# Side-chain swaps in a minibinder against Sediminispirochaeta ferredoxin

## The starting interface

The starting design is a helical minibinder of 90 residues that rests its first and fifth helices against a largely loop-built surface of ferredoxin from Sediminispirochaeta.

Target sequence: MKYRIEIDKDVCIACGLCEHQFPNYFTIGRSHAEYLGSQPLTVEDEVTAERLDRLGQECPTSALLIVSSSSTVLR

Starting binder sequence: SDDFAIYIKAQTLLVKYLAENVSDEELEKMENIGDDEEIQEILEELAEENPELAEVLEELEEISPGLMRRVIENFRRQARAVRKLRRRRQ

Predicted complex (target, then binder):
């Protein structure tokens, strides 16, 4: 599965959830999260894909936008 | 163990409360508060109005004062974020 990962810096509150769950993909700067990975992100493992989708849902302000290639919203 | 999960719950409850109950004018004032003691007083007032928030904040302060300080430090960003999200719903 391929994902486009975006962080909306205007609404990110730097809570640290994404860094906590995926420290290889995210770091928290002074004022917002930064994405460190490839664009698009290729995820072969179904468990990892489910965790990533759950992370997007758990972001307090929905600043973390995780959109798969199967999404009709971004076609 | 569960202190980070409680911290995230506090952040989420605060964002939801601000989005549902606080005017844009008040959010603008909150965004610009420079004194963390004043923010702490506001959080205490909000907790009086929301039992679930009160429970989570009390537990967080007890188990991780450091993460509670992060909630206070993030409060201005929460107010700003809520204002930005409201503008996008137009």
């Amino acid at each position: 599965m391929k994902y486009r990962i975006e962080i909306d810096k205007d609404v990110c509150i730097a809570c640290g959830l994404c860094e906590h769950q995926f420290p290889n993909y995210f770091t928290i700067g002074r004022s917002h999260a930064e994405y460190l990975g490839s664009q698009p992100l290729t995820v072969e493992d179904e468990v990892t894909a489910e965790r990533l989708d759950r992370l997007g849902q758990e972001c307090p302000t929905s600043a973390l936008l995780i959109v798969s290639s199967s999404s009709t919203v971004l076609r | 163990s569960d202190d980070f999960a409680i911290y995230i719950k506090a952040q989420t409850l605060l964002v939801k409360y601000l989005a549902e109950n606080v005017s844009d004018e008040e959010l603008e004032k909150m965004e610009n508060i420079g004194d963390d003691e004043e923010i702490q007083e506001i959080l205490e007032e909000l907790a009086e109005e929301n039992p679930e928030l009160a429970e989570v904040l009390e537990e967080l302060e007890e188990i991780s004062p450091g993460l509670m300080r992060r909630v206070i430090e993030n409060f201005r960003r929460q107010a700003r974020a809520v204002r930005k999200l409201r503008r996008r719903r137009q």

Binder helix 1 lies against target Ile13, Cys15, Gly16, Leu17, His20 and Thr61. Helix 5 follows the target loop from Asp8 to Cys15, combining backbone hydrogen bonds, nonpolar packing and salt bridges.

All structures, and the effect of every swap, are computed rather than measured. Each variant is built on and compared with the template, the best design so far, and its swaps are carried forward only where stated.

## Helix 5 along the target loops

The first variant is Arg70Lys+Asn74Gly. Binder Arg70 hydrogen-bonds to the backbone of target Ala14 and Cys15, while Asn74 only grazes that loop. The pair yields a binder predicted to be about equivalent to the template. Neither new residue keeps a steady contact, but binder Arg77 gains packing against target Ala14 and Ser31, which may offset the loss.

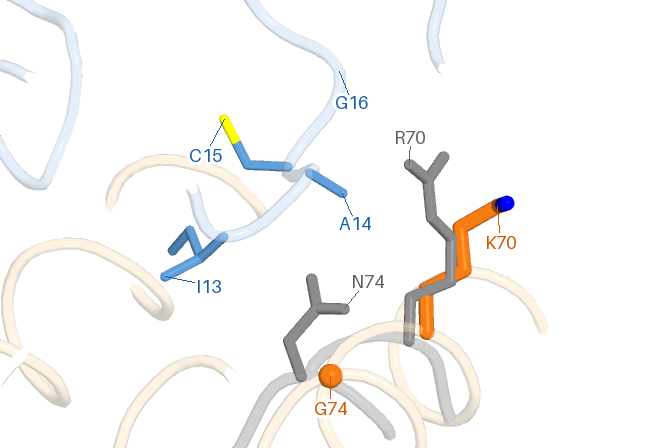
Arg70Lys+Asn74Gly, with old side chains in gray, new ones in orange and target Ile13 to Gly16 in blue. In every panel, a dashed line is a polar contact in that particular model; only those that persist from model to model count as bonds in the text.

Arg77Asn shortens a binder residue that lies against target Ile13 and bonds to its backbone. The expectation is that this swap strengthens binding, and it enters the template. Asn77 keeps the Ile13 contacts, bonds to the backbone of target Arg30 and touches Ser31. Binder Asn74 and Arg80 also gain bonds to the target backbone at Ala14 and Cys12, respectively. A compact amide probably lets the helix settle against both loops.

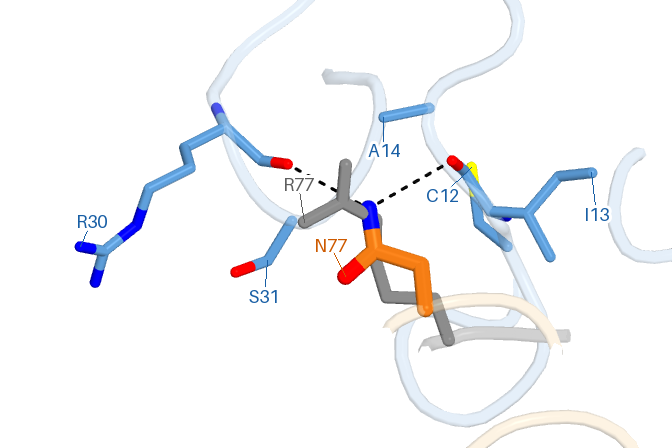
Arg77Asn beside target Ile13, Arg30 and Ser31.

Glu37Ser+Asn77Glu alters a helix 3 residue with no lasting target contact, along with the asparagine bridging target Ile13 and Arg30. With both in place, the binder is predicted to underperform the template. Glu77 retains only packing against Ile13, binder Arg80 loses its bond to target Ser31, and binder Gln11 leaves target Cys15. A carboxylate cannot donate hydrogen bonds to backbone carbonyls, a likely cause, although the swaps are not tested apart.

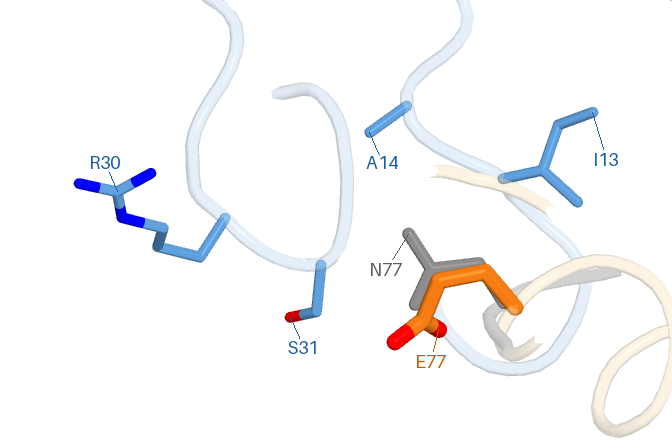
Asn77Glu beside target Ile13, Ala14, Arg30 and Ser31.

Ala81Trp enlarges a binder residue resting on target Val11. Modeling suggests that the binder loses much of its affinity. No reliable bound arrangement emerges, so contacts cannot explain the result, but an indole may simply not fit where a methyl group does.

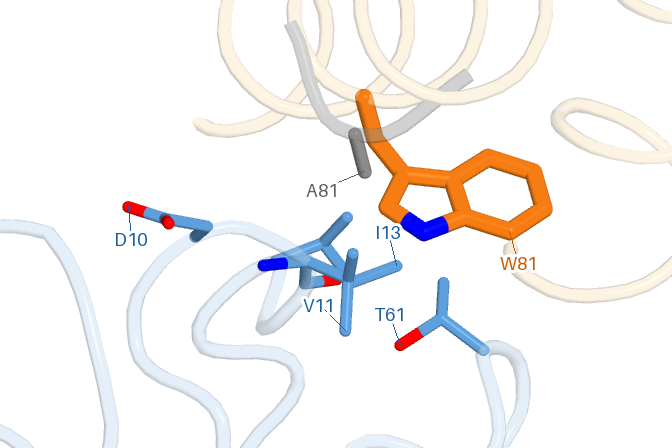
Ala81Trp with target Asp10, Val11, Ile13 and Thr61.

Asn74His replaces the binder amide bonded to the backbone of target Ala14. With this swap, computed binding comes out weaker than for the template. His74 keeps that bond, packs against Ala14 and also bonds to the target Ile13 backbone, while binder Gln11 loses target Cys15. The ring may gain its local contacts at a cost to the wider fit.

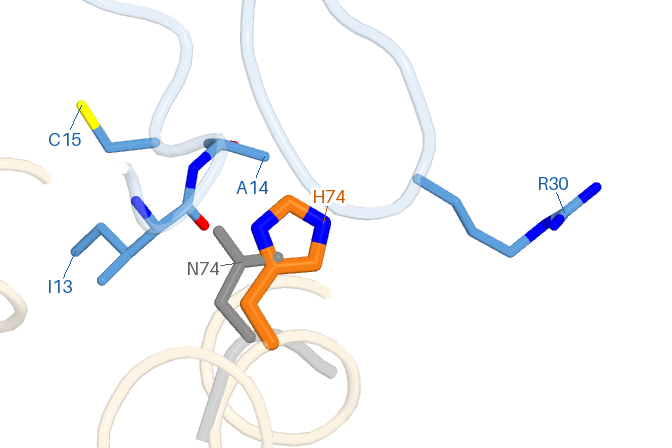
Asn74His near target Ile13, Ala14 and Cys15.

Arg80Gln changes a binder residue that bonds to the backbone of target Asp10, Cys12 and Ser31. The net prediction is poorer binding. Gln80 holds no steady contact and binder Gln11 again leaves target Cys15, although binder Lys84 gains a salt bridge to target Asp10. Glutamine seems to lack the reach and the array of donors needed to tie these loops together.

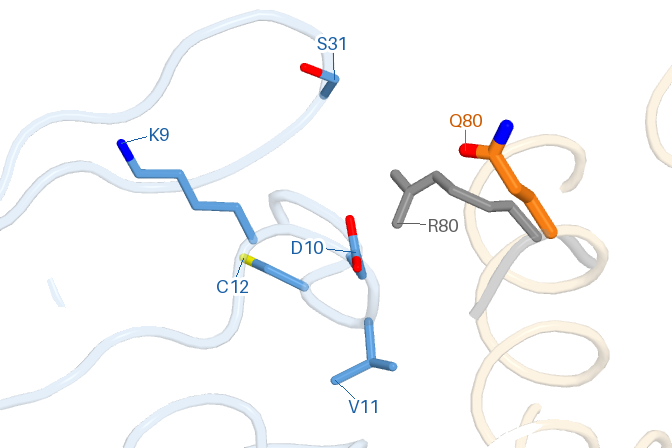
Arg80Gln with target Asp10, Cys12 and Ser31.

Met30Tyr+Lys84Val alters a helix 2 residue without steady target contact and a lysine lying against target Asp10. The pair yields a tighter binder in the model, and both swaps join the template. Val84 touches target Asp10 and Val11, whereas Tyr30 still makes no lasting contact. Nonpolar packing against Val11 is a plausible benefit, but an indirect contribution from Tyr30 cannot be excluded.

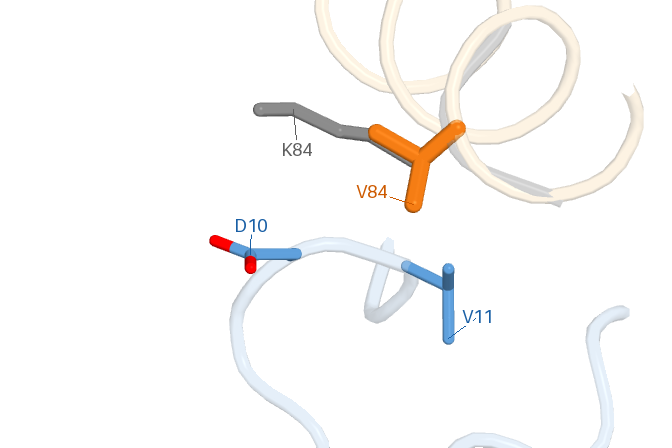
Lys84Val beside target Asp10 and Val11.

Tyr7Trp+Arg80Leu involves both contact helices. Binder Tyr7 touches target Cys15 and bonds to its backbone, while Arg80 links target Asp10, Cys12 and Ser31. The expectation is that the pair greatly weakens binding. Trp7 preserves the tyrosine's contacts, but Leu80 disengages. Binder Arg70 and Asn74 lose their backbone bonds and Gln11 leaves target Cys15, although Leu85 now reaches target Thr61. Leucine's inability to hydrogen-bond through its side chain probably contributes, and Trp7 may also carry a cost.

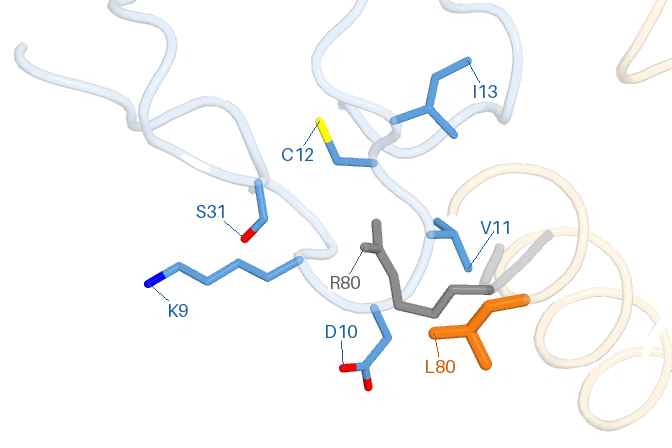
Arg80Leu with target Lys9 to Ile13 and Ser31.

Arg80Trp exchanges the same loop-linking arginine on its own. With it in place, the binder is predicted to fall far short of the template. Trp80 bonds only to the backbone of target Asp10, binder Asn74 and Asn77 lose their respective bonds to target Ala14 and Arg30, and binder Gln11 leaves target Cys15. A rigid indole apparently cannot reproduce the guanidinium network, any more than glutamine or leucine can.

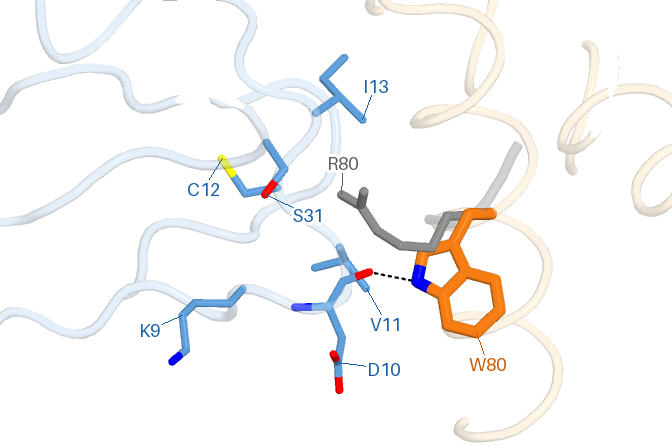
Arg80Trp near target Asp10, Cys12 and Ser31.

Leu85Glu puts a charge on a binder residue that packs against target Val11. Modeling suggests that the binder roughly retains its affinity. Glu85 still touches Val11, perhaps through its methylene groups while the carboxylate stays in water.

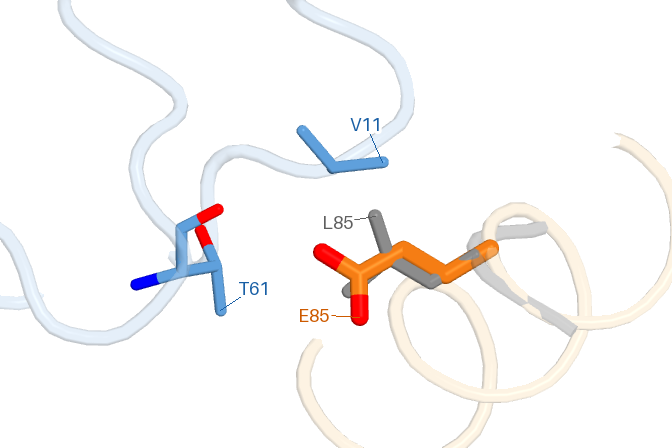
Leu85Glu with target Val11 and Thr61.

Arg70Glu+Leu85Asp replaces the binder arginine bonded to the target Cys15 backbone and the leucine on target Val11. Computed binding comes out weaker than for the template. Glu70 disengages, Asp85 only brushes Val11, and binder Val84 loses target Asp10. Since Lys70 (with Gly74) and Glu85 are tolerated, the cost may lie in charge reversal at 70, the shorter reach of aspartate at 85, or both.

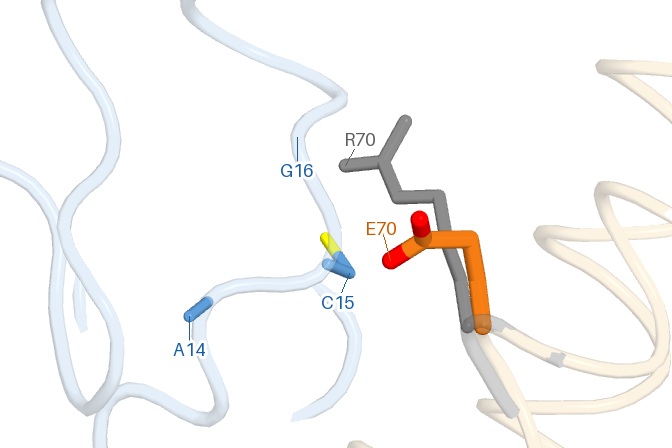
Arg70Glu beside target Ala14, Cys15 and Gly16.

Asn77Thr revisits the binder amide bonded to the backbone of target Ile13 and Arg30. The net prediction is much poorer binding. Thr77 merely packs against Ile13, binder Asn74 and Arg80 lose their respective bonds to target Ala14 and Ser31, and binder Gln11 leaves target Cys15. Shortness alone therefore seems insufficient: asparagine probably offers a bonding geometry that threonine, glutamate and arginine cannot match.

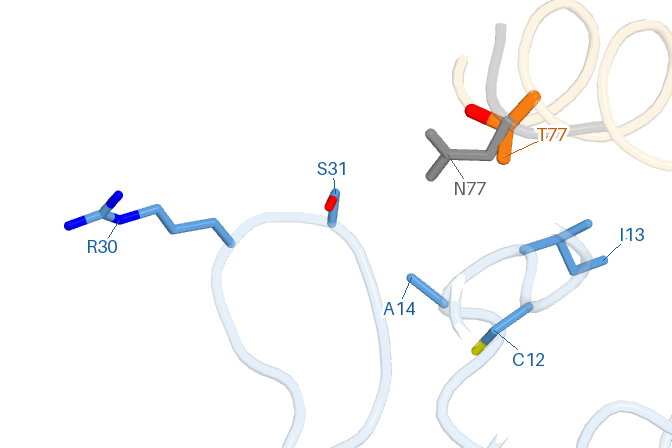
Asn77Thr with target Ile13, Ala14, Arg30 and Ser31.

## Helix 1 and the adjoining face of helix 5

Gln11His+Gln78Met changes binder glutamines that both touch target Ile13, with Gln11 also meeting target Cys15. The pair yields a binder predicted to be tighter, and this variant becomes the template. His11 keeps those contacts and adds target Pro60, while Met78 stays on Ile13. A ring against proline and a less polar neighbor for isoleucine could each help, but their shares are unresolved.

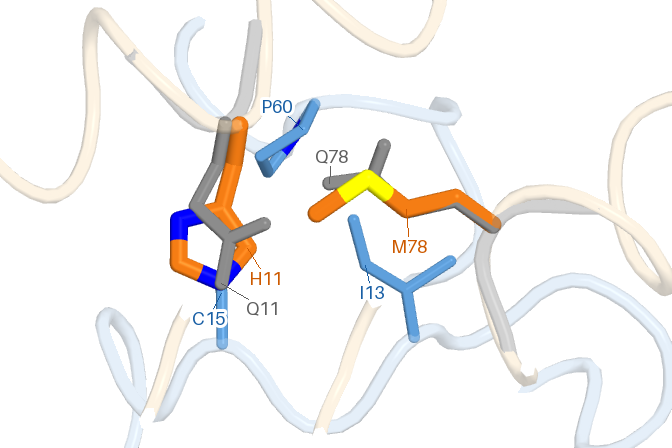
Gln11His+Gln78Met around target Ile13, Cys15 and Pro60.

Phe4Met replaces a binder ring lying against Leu17 and His20 in a target helix. The expectation is that binding stays about the same. Met4 keeps only the His20 contact, suggesting that packing against Leu17 from this position is dispensable.

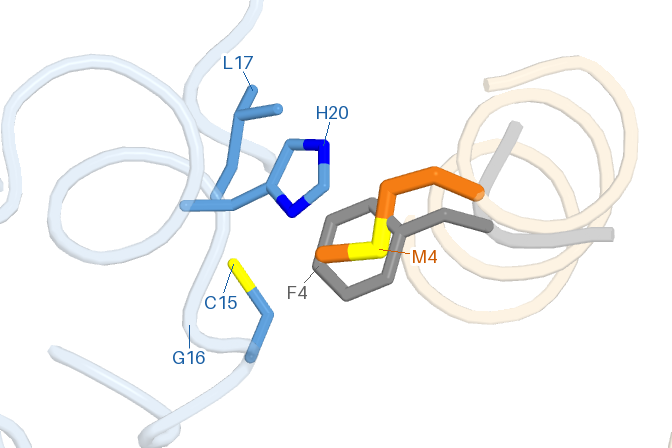
Phe4Met near target Leu17 and His20.

Leu85Ile+Arg86Lys alters the binder leucine on target Val11 and a neighbor with no lasting target contact. With these in place, the binder roughly matches the template in predicted affinity. Ile85 still meets Val11 and Lys86 remains free, as might be expected of conservative swaps at the edge of an interface.

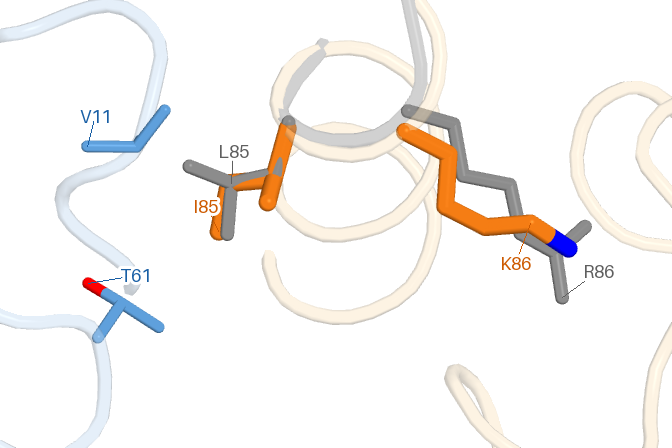
Leu85Ile+Arg86Lys with target Val11 and Thr61.

Tyr7Trp+Ile8Leu changes the binder tyrosine bonded to target Cys15 and the isoleucine packed against target Cys15 and Leu17. Modeling suggests that the binder loses affinity. Trp7 again keeps the tyrosine's contacts, while Leu8 holds Leu17 but trades Cys15 for target Pro60. Binder His11 loses Pro60, and Asn74 gains packing against target Ala14. Leucine may displace the histidine, though Trp7, never tested alone, could share the responsibility.

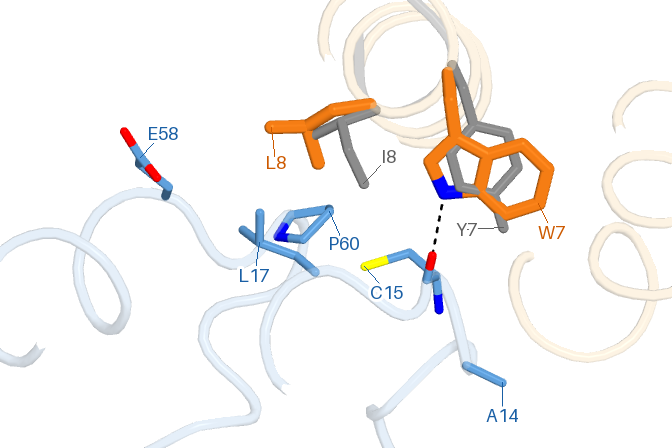
Tyr7Trp+Ile8Leu near target Cys15, Leu17 and Pro60.

## The complete interface

The best design carries Gln11His+Met30Tyr+Arg77Asn+Gln78Met+Lys84Val. It is predicted to bind far better than the starting design, and its interface is modeled with confidence.

Final binder sequence: SDDFAIYIKAHTLLVKYLAENVSDEELEKYENIGDDEEIQEILEELAEENPELAEVLEELEEISPGLMRRVIENFRNMARAVRVLRRRRQ

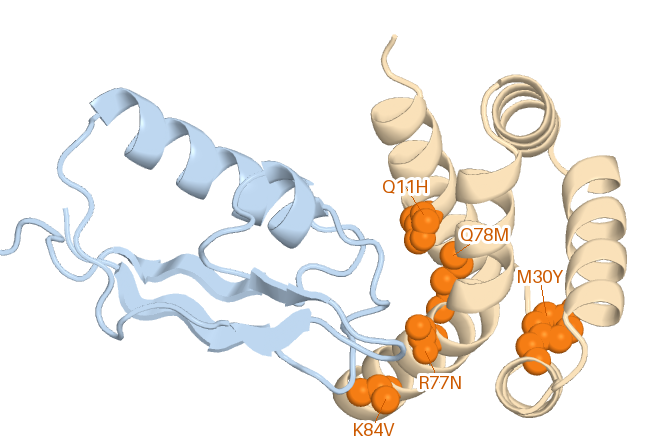
The final complex, with the target in pale blue, the binder in pale orange and side chains that differ from the start as orange spheres.

The predictions favor a binder that hydrogen-bonds to this target's exposed loop backbone with side chains of the appropriate length and shape. The clearest preferences are binder Asn77, bridging target Ile13 and Arg30, and binder Arg80, linking target Asp10, Cys12 and Ser31. Asn74 supports them at target Ala14. Binder Tyr7 and Arg70 bond to the target Cys15 backbone, and the untested Arg88 pairs with target Asp8.

Around this polar center, the predictions favor close packing: a small Ala81 against target Val11 and, on the evidence of paired swaps, Val84 on target Val11, Met78 on target Ile13, His11 by target Pro60 and Ile8 on target Cys15 and Leu17. Binder position 4 accepts methionine, and position 85 accepts isoleucine or glutamate. The predictions disfavor bulk at 81, histidine at 74, and replacement of Asn77 or Arg80, as well as the combinations Arg70Glu+Leu85Asp and Tyr7Trp+Ile8Leu.